# Substitution by substitution: an antibody Fv against a phage connector protein

The target was the phage gp6-like head-tail connector protein.

Target sequence: MDEKVYFRLSYETMTADTEDFINGCLERAGRADCNDPDAEIAWARSAIELWYHLAMAGRAPEDVADRDHLRLTGMLLRAPTAEQRSWQQ

Starting Fv, with heavy (HC) and light (LC) chains each numbered sequentially: VH: QVQLKESGPGLVAPSQSLSITCTVSGLSISDYDFNWVRQPPGKGLEWLGMIDYAGYKQYNSTLKSRLSISKDNSKSQIFLKMNSLQTIDDARYYCVRVDQDTAGLAYWGQGTLVTVSA VL: QAVVTQESALTTSPGETVTLTCRSSTGLDGDIVFINWVQEKPDHLFTGLIGATDLRVPGVPARFSGSLIGDKAALTITGAQTEDEAIYFCALLEGRVWVFGGGTKLTVL

Structure prediction before any mutation:
């Protein structure tokens, strides 16, 4: 019988760390010298979805996780990046 | 030019299953999110579910036990399957592509009419 | 579960500013609410206008704007045109599930 490895990570800590990762992506995407702003946005988006799957696997309250998912997605959609602002023109 | 086209059976007997295919041309579906929406005759819109670029799915909670959404990136096709149809499932069924910069329900196919009749 | 309410019909004239509203029975929290606006023209021609409450979909004319006004979501058409005669649906993202309003028939006379 294999022994499972368990660890403890609060929902709040996991969410804060994910948000820090997203903010890093958005900061880099907004720099004039960014090589690939679209990749940074894609990485941030994938981090949000992975975070949501982990929150559900950890049995976070669905309403709490859903609110944070919308908040994090809104950060991504409203981030001022050179490419996204250019698209709006 | 990007196009979404739904094709389905037209008529379905009660208690049978519905399968609808959304065929997408002009882009790689592996990069985009898709939703299914239906409109019963003379009524408003009802969201059925979604499949994202990575294959994650979410369904309307009241219909979840009867729905399955899948895709085949190599064929540029998104699939909707619904089990145990009844006359309340009469509707025009739409495939919708999300605009990733706005999260808008932006680009709709023409829809396919499904009628449930004995 | 949320009930999303829209005006059933509105009439405007070319050149006028008209505002369509969308209200949720559970309230709208602007910090965590996504509202979509979708236009239906004959025959079953649907196009998205606004995503994430106020972000205009590419190619949508600048006269269309989305906002929150008080406890309602709003679609404003600044300088309505005759081709804007259509049915307009709002959709509220509640949790991970979209809920549509009943639609507003806009007549432009």
């Amino acid at each position: 019988m294999d022994e499972k490895v368990y660890f403890r990570l609060s929902y709040e800590t996991m969410t804060a760390d994910t948000e820090d990762f997203i903010n890093g992506c958005l900061e880099r995407a907004g720099r004039a010298d960014c090589n690939d702003p679209d990749a940074e946005i894609a990485w941030a988006r994938s981090a949000i979805e992975l975070w949501y799957h982990l929150a559900m696997a950890g049995r976070a309250p669905e309403d709490v996780a859903d609110r944070d998912h919308l908040r994090l997605t809104g950060m991504l959609l409203r981030a001022p990046t050179a490419e996204q602002r250019s698209w709006q023109q | 030019q990007v196009q979404l086209k739904e094709s389905g059976p037209g008529l379905v007997a009660p208690s049978q299953s519905l399968s609808i295919t959304c065929t997408v041309s002009g882009l790689s579906i592996s990069d985009y999110d898709f939703n299914w929406v239906r409109q019963p005759p003379g009524k408003g819109l009802e969201w059925l579910g979604m499949i994202d670029y990575a294959g994650y799915k979410q369904y309307n909670s009241t219909l979840k036990s009867r729905l399955s959404i899948s895709k085949d990136n190599s064929k540029s096709q998104i699939f909707l399957k619904m089990n145990s149809l009844q006359t309340i499932d009469d509707a025009r069924y739409y495939c919708v592509r999300v605009d990733q910069d706005t999260a808008g329900l932006a680009y709709w196919g023409q829809g396919t009419l499904v009628t449930v009749s004995a | 579960q949320a009930v999303v309410t829209q005006e059933s019909a509105l009439t405007t004239s070319p050149g006028e500013t008209v505002t369509l509203t969308c209200r949720s029975s559970t309230g709208l929290d602007g910090d965590i609410v996504f509202i979509n606006w979708v236009q239906e023209k004959p025959d079953h021609l649907f196009t998205g206008l606004i995503g994430a409450t106020d972000l205009r979909v590419p190619g949508v004319p600048a006269r269309f704007s989305g906002s929150l006004i008080g406890d309602k979501a709003a679609l404003t058409i600044t300088g309505a045109q005759t081709e804007d005669e259509a049915i307009y649906f709002c959709a509220l993202l509640e949790g991970r599930v979209w809920v549509f309003g009943g639609g507003t028939k806009l007549t432009v006379l």

All structures and changes in binding described here were computed, not measured.

## Design 1: LC glycine 30 to proline and isoleucine 32 to arginine

With these substitutions in CDR-L1, binding was predicted to improve. LC Gly30 had made no lasting contact, and the proline just grazed target Leu70. LC Ile32 had rested against target Arg67, whereas the arginine only brushed Leu70.

Such light contacts did not explain the gain. Proline restricts a backbone that glycine leaves flexible, so it may have steadied the loop, but neither substitution was tested alone. Both entered the working design.

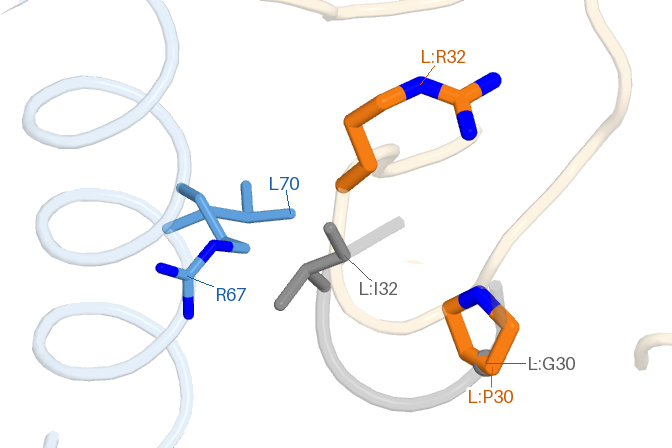
LC glycine 30 to proline and isoleucine 32 to arginine, with old side chains in gray, new ones in orange, and target Arg67 and Leu70 in blue. These views use one predicted model apiece and draw its polar contacts as dashes; the text counts only contacts that most of the models share.

## Design 2: LC phenylalanine 34 to leucine

This variant was modelled as a far worse binder than the working design. LC Phe34, in CDR-L1, had lain against target Leu70, Thr73 and Leu77. With leucine, the Fv could not be placed reliably on the target, so there were no new contacts to read.

Residues three or four apart share a face of a helix, and here they formed a largely nonpolar strip. Leucine is also hydrophobic, but probably could not cover that strip as the broad ring did. Phenylalanine stayed.

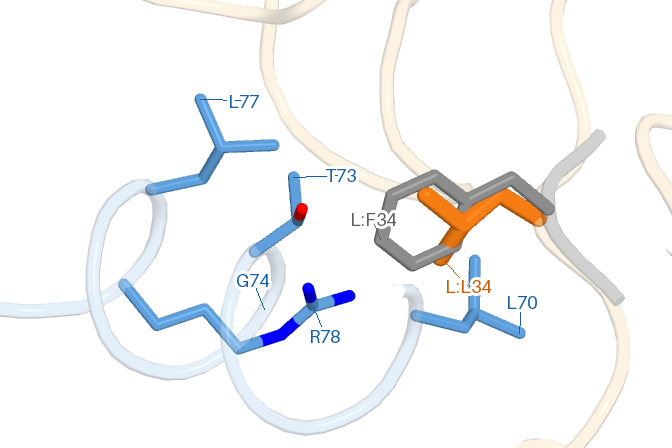
LC phenylalanine 34 to leucine, beside target Leu70, Thr73, Gly74, Leu77 and Arg78.

## Design 3: HC glutamine 100 to leucine

As far as predicted binding went, this CDR-H3 substitution was neutral. Both side chains leaned on target Arg45. Arginine has a hydrocarbon stalk that either could rest against, so the glutamine's amide probably contributed little. The working design kept HC Gln100.

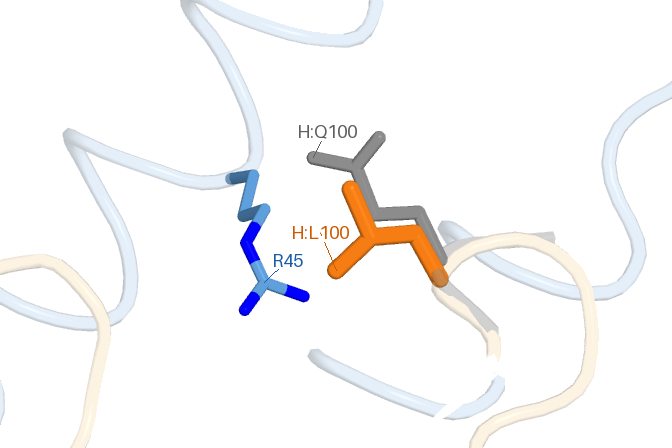
HC glutamine 100 to leucine, beside target Arg45.

## Design 4: HC glutamine 100 to aspartate and LC alanine 52 to tryptophan

The computed binding outlook for this pair was strongly negative. HC Gln100 had touched target Arg45, and LC Ala52, in CDR-L2, had made a backbone hydrogen bond with target Arg78. The variant gave no dependable bound structure.

A backbone hydrogen bond requires close approach, which a bulky tryptophan could prevent. That made crowding a plausible cause, although the aspartate could not be cleared. Neither substitution was kept.

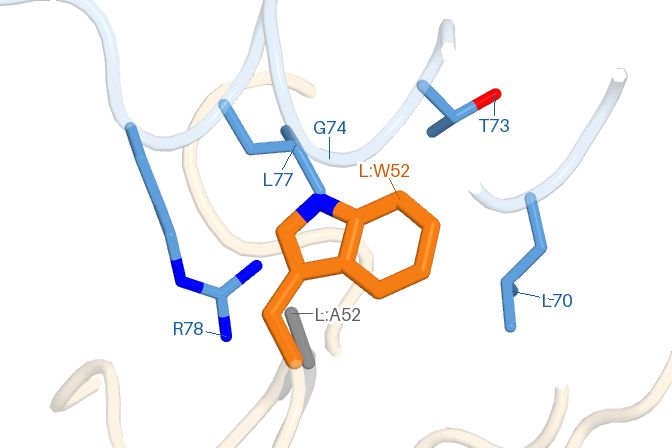
LC alanine 52 to tryptophan, laid onto the earlier design's pose, with target Leu70, Thr73, Gly74, Leu77 and Arg78.

## Design 5: LC phenylalanine 34 to methionine and arginine 96 to serine

When both were introduced, binding was predicted to weaken sharply. LC Phe34 had covered the target's nonpolar strip, while LC Arg96, in CDR-L3, had formed a salt bridge with target Glu49 and lain against target Tyr52 and His69. How the variant would sit was unclear.

Methionine lacks the rigid ring, and serine has neither arginine's reach nor its charge. Either loss might have been enough, and both substitutions were dropped.

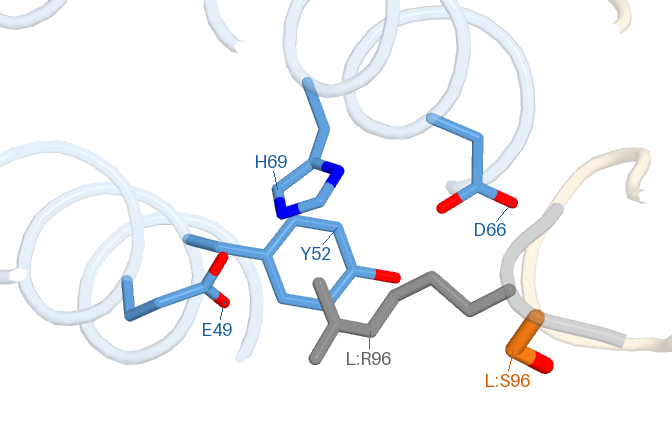
LC arginine 96 to serine, laid onto the earlier design's pose, with target Glu49, Tyr52, Asp66 and His69.

## Design 6: LC proline 30 to isoleucine

In the prediction, this variant looked like a worse binder than the working design. LC Pro30 had skimmed target Leu70, while isoleucine found no consistent partner. Elsewhere, HC Tyr53 lost its packing against target Arg45.

A penalty at a position with so little contact suggested that proline mattered through the shape of the loop. It was retained.

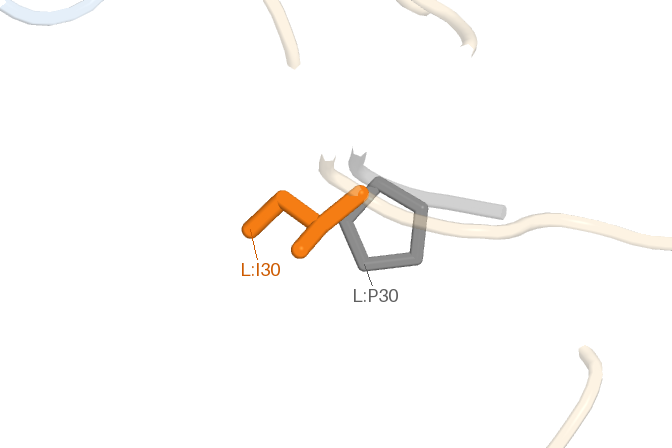
LC proline 30 to isoleucine, with no target residue near enough to be drawn.

## Design 7: LC alanine 52 to leucine and leucine 55 to tyrosine

For modelled binding, these CDR-L2 substitutions were severely detrimental. LC Ala52 had supplied the backbone hydrogen bond with target Arg78, and LC Leu55 had nestled against target Leu77. No trustworthy arrangement emerged for the variant.

Both side chains grew, perhaps beyond the room available. As in design 4, enlarging LC Ala52 accompanied a large loss, but its share could not be separated. The working design was unchanged.

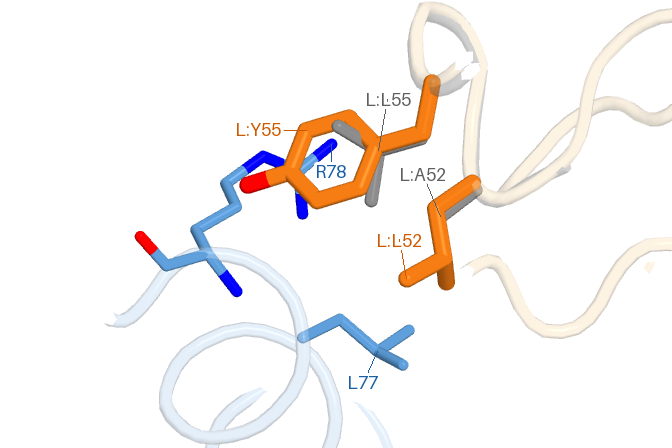
LC alanine 52 to leucine and leucine 55 to tyrosine, laid onto the earlier design's pose, with target Leu77 and Arg78.

## Design 8: HC alanine 103 to isoleucine and LC aspartate 31 to tyrosine

The predicted outlook here was roughly neutral. In CDR-H3, HC Ala103 had grazed target Leu77, and the larger isoleucine settled against target Thr73. In CDR-L1, LC Asp31 had brushed target Arg67 and Leu70, while tyrosine just reached target Arg71.

Elsewhere, HC Tyr53 traded packing on target Arg45 for a hydrogen bond to target Glu49, and HC Tyr56 gained a hydrogen bond to target His53 and contact with target Met56. A like-charge encounter between HC Asp52 and target Glu49 disappeared, but so did that glutamate's salt bridge with LC Arg96. Gains and losses may have cancelled, and neither substitution was adopted.

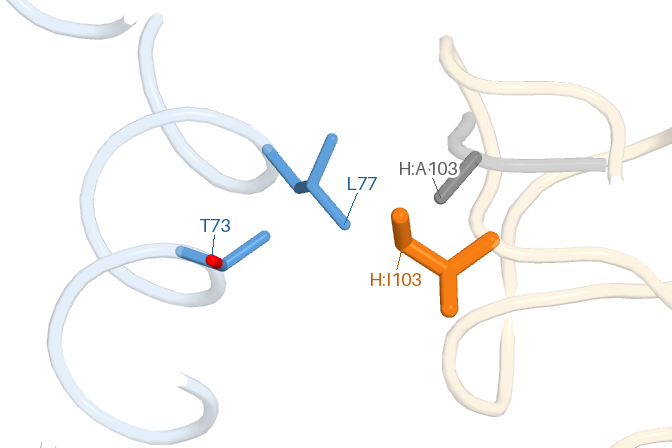
HC alanine 103 to isoleucine, beside target Thr73 and Leu77.

## Design 9: LC leucine 55 to tryptophan and glycine 95 to tyrosine

With these two in place, binding was expected to weaken greatly. LC Leu55 had met target Leu77, and LC Gly95, in CDR-L3, had lightly touched target Asp66. The variant's position on the target was too uncertain to interpret.

Tryptophan may have been too large for a leucine's place, and replacing glycine can strain a tight turn. Either could have been responsible, and both were set aside.

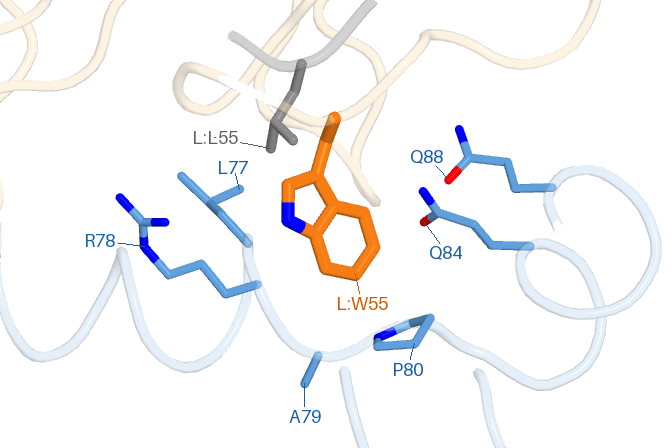
LC leucine 55 to tryptophan, with target Leu77, Arg78, Ala79, Pro80, Gln84 and Gln88.

## Design 10: HC glutamine 58 to lysine

This variant was predicted to be a better binder than the working design. HC Gln58, in CDR-H2, had lacked a regular partner. Lysine lay along target Glu62 and formed salt bridges with it and target Asp66, although HC Tyr53 lost its packing against target Arg45.

A long, positively charged side chain suits neighbouring carboxylates on a helix, and this pairing probably explained the gain. HC Lys58 joined the working design.

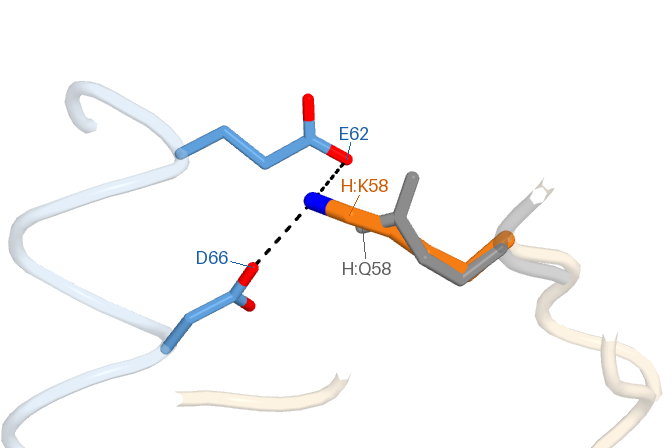
HC glutamine 58 to lysine, with the old binder laid onto the new pose beside target Glu62 and Asp66.

## Design 11: LC leucine 55 to phenylalanine and arginine 96 to tyrosine

As far as computed binding went, this pair was highly detrimental. LC Leu55 had adjoined target Leu77, and LC Arg96 had paired with target Glu49 while resting against target Tyr52, Asp66 and His69. The variant yielded no reliable complex.

Tyrosine removed a positive charge from acidic surroundings, and phenylalanine again put a ring where leucine had fitted. Both were plausible causes, and neither was carried forward.

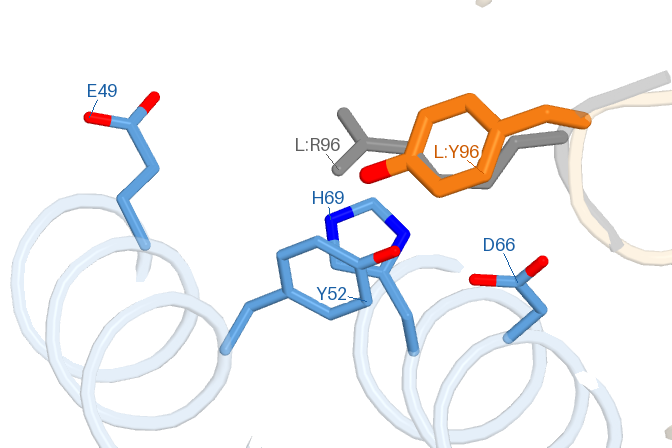
LC arginine 96 to tyrosine, with target Glu49, Tyr52, Asp66 and His69.

## Design 12: HC tyrosine 53 to histidine

The modelled binding outlook for this CDR-H2 substitution was positive. HC Tyr53 had rested against target Glu49, and histidine kept that contact while adding a hydrogen bond to it.

The smaller ring probably placed a hydrogen-bond donor at a more suitable distance from the carboxylate. HC His53 was kept.

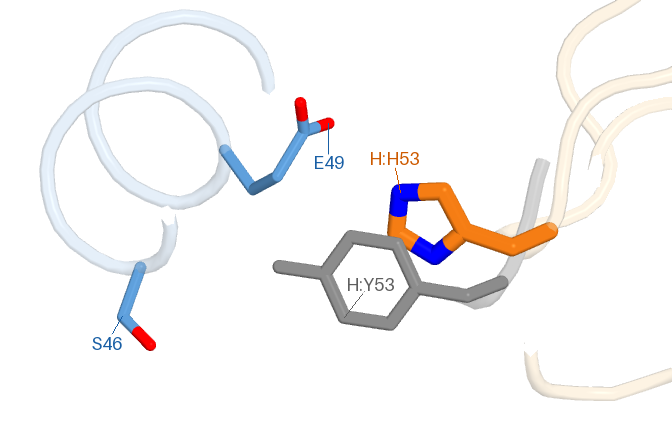
HC tyrosine 53 to histidine, beside target Ser46 and Glu49.

## Design 13: LC arginine 32 to tyrosine and valine 33 to asparagine

Once these CDR-L1 substitutions were introduced, predicted binding improved. LC Arg32 had by now come close to the like charge of target Arg67. Tyrosine instead packed against target Arg67 and Arg71, while LC Asn33, like the valine, only grazed target Leu70. Salt bridges appeared between LC Glu94 and target Arg67 and between LC Arg96 and target Asp66, though LC Phe34 lost contact with target Thr73.

A neutral aromatic ring can lie against arginines without repelling them. The contacts thus pointed toward tyrosine, but its effect was not isolated. Both substitutions entered the working design.

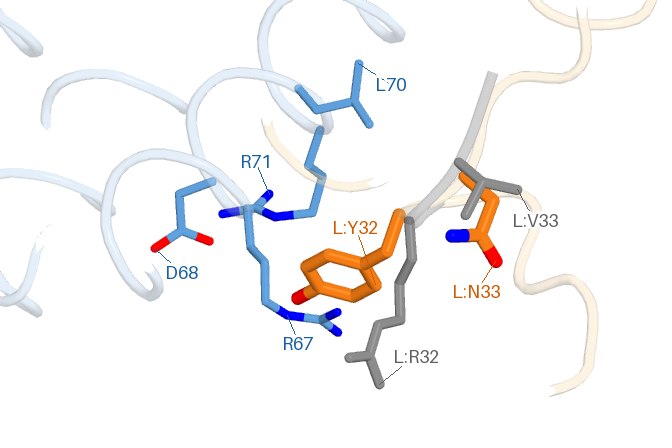
LC arginine 32 to tyrosine and valine 33 to asparagine, with target Arg67, Asp68, Leu70 and Arg71.

## Design 14: HC aspartate 101 to histidine and LC tyrosine 32 to aspartate

As modelled, this variant looked like a worse binder than the working design. HC Asp101, in CDR-H3, had skimmed target Arg45 and Leu77, and histidine reached target Trp87. LC Asp32 gave up tyrosine's packing on target Arg67 and Arg71 and merely brushed Arg67 and Leu70.

The salt bridges gained in design 13 vanished. In exchange, HC Tyr56 met target Met56, LC Phe34 regained target Thr73, and HC Gln100 made a backbone hydrogen bond with target Arg45. Opposite charge alone seemed a poor replacement for the ring, though the histidine may also have cost something. Both were discarded.

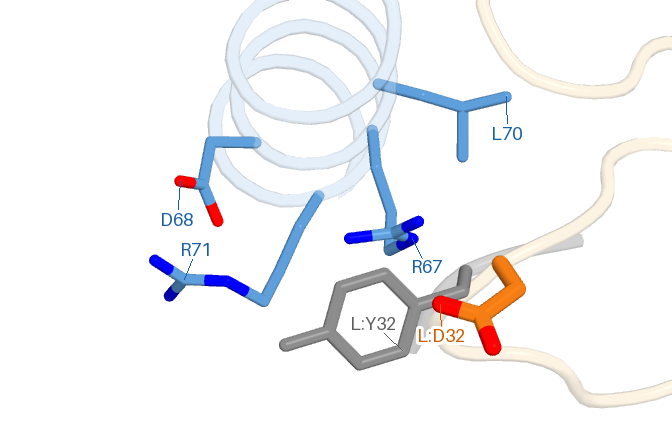
LC tyrosine 32 to aspartate, with target Arg67, Asp68, Leu70 and Arg71.

## Design 15: HC histidine 53 to leucine and alanine 54 to arginine

For predicted binding, this CDR-H2 pair was neutral. HC Leu53 still lay against target Glu49 but could not make histidine's hydrogen bond. HC Ala54 had had no stable contact, whereas arginine packed against target His53 and hydrogen-bonded to it.

HC Asp101 gained a salt bridge with target Arg45, HC Tyr56 met target Met56, and LC Phe34 touched target Thr73, but the salt bridges from design 13 were again lost. The exchange appeared about even, and the working design stood.

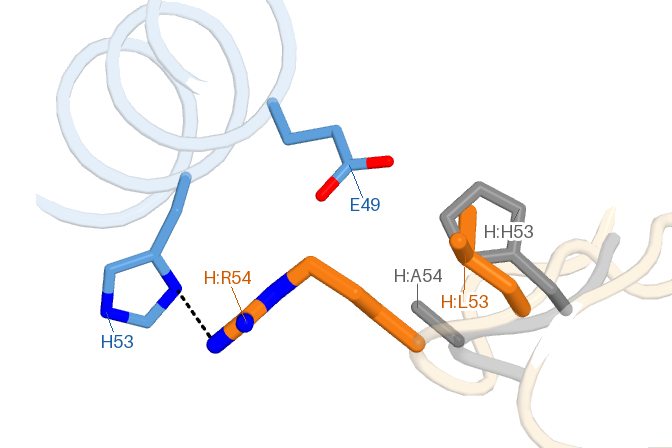
HC histidine 53 to leucine and alanine 54 to arginine, beside target Glu49 and His53.

## Design 16: HC glutamine 100 to leucine

Retried in the current working design, this substitution had a neutral predicted outlook. Glutamine and leucine alike only grazed target Arg45 and Leu77, suggesting a position at the margin of the interface. Glutamine stayed.

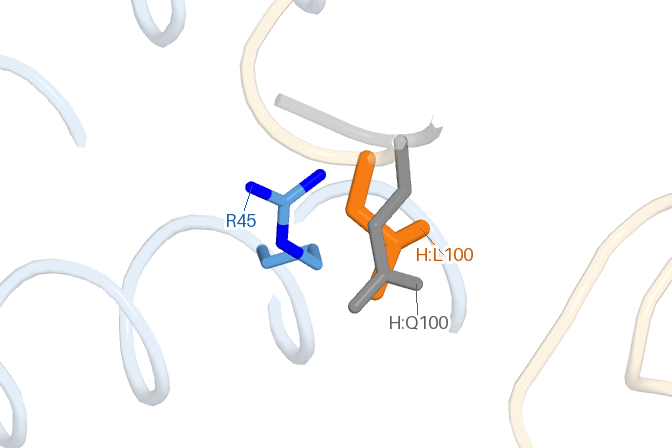
HC glutamine 100 to leucine, near target Arg45.

## The resulting Fv and what the predictions favored

Design 13 was the best overall, carrying HC His53 and Lys58 and LC Pro30, Tyr32 and Asn33. It was predicted to bind far better than the starting Fv, with moderate confidence in its modelled interface.

Final sequence: VH: QVQLKESGPGLVAPSQSLSITCTVSGLSISDYDFNWVRQPPGKGLEWLGMIDHAGYKKYNSTLKSRLSISKDNSKSQIFLKMNSLQTIDDARYYCVRVDQDTAGLAYWGQGTLVTVSA VL: QAVVTQESALTTSPGETVTLTCRSSTGLDPDYNFINWVQEKPDHLFTGLIGATDLRVPGVPARFSGSLIGDKAALTITGAQTEDEAIYFCALLEGRVWVFGGGTKLTVL

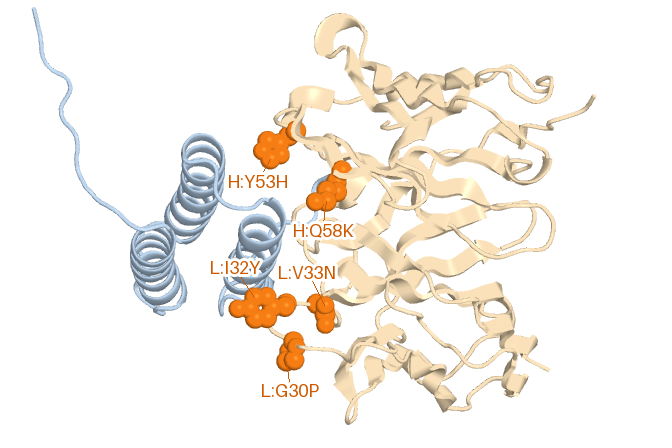
The final complex, with the target in pale blue, the binder in pale orange, and side chains that differ from the start as orange spheres.

The predictions favored hydrophobic cover for the target's helical strip: aromatic LC Phe34 over target Leu70, Gly74 and Leu77, flanked by LC Leu93 and Leu55. Beside it, target Arg78 was met by the small LC Ala52, through a backbone hydrogen bond, and by the acidic LC Asp54.

Around that core, they favored matching the local chemistry. The acidic target Glu62 and Asp66 suited long positive side chains, with HC Lys58 reaching both and LC Arg96 reaching Asp66. Hydrogen-bonding rings suited target Glu49 (HC His53) and target Tyr52 and Glu62 (HC Tyr56). Target Arg67 and Arg71 suited the aromatic LC Tyr32, with acidic LC Glu94 and Asp31 alongside and LC Pro30 probably shaping the loop.

The clearest things to avoid were leucine in place of LC Phe34 and isoleucine in place of LC Pro30, each tested alone. Paired substitutions also argued, less directly, against enlarging LC Ala52, putting a ring in place of LC Leu55, removing the charge of LC Arg96, or exchanging LC Tyr32 for a charged residue.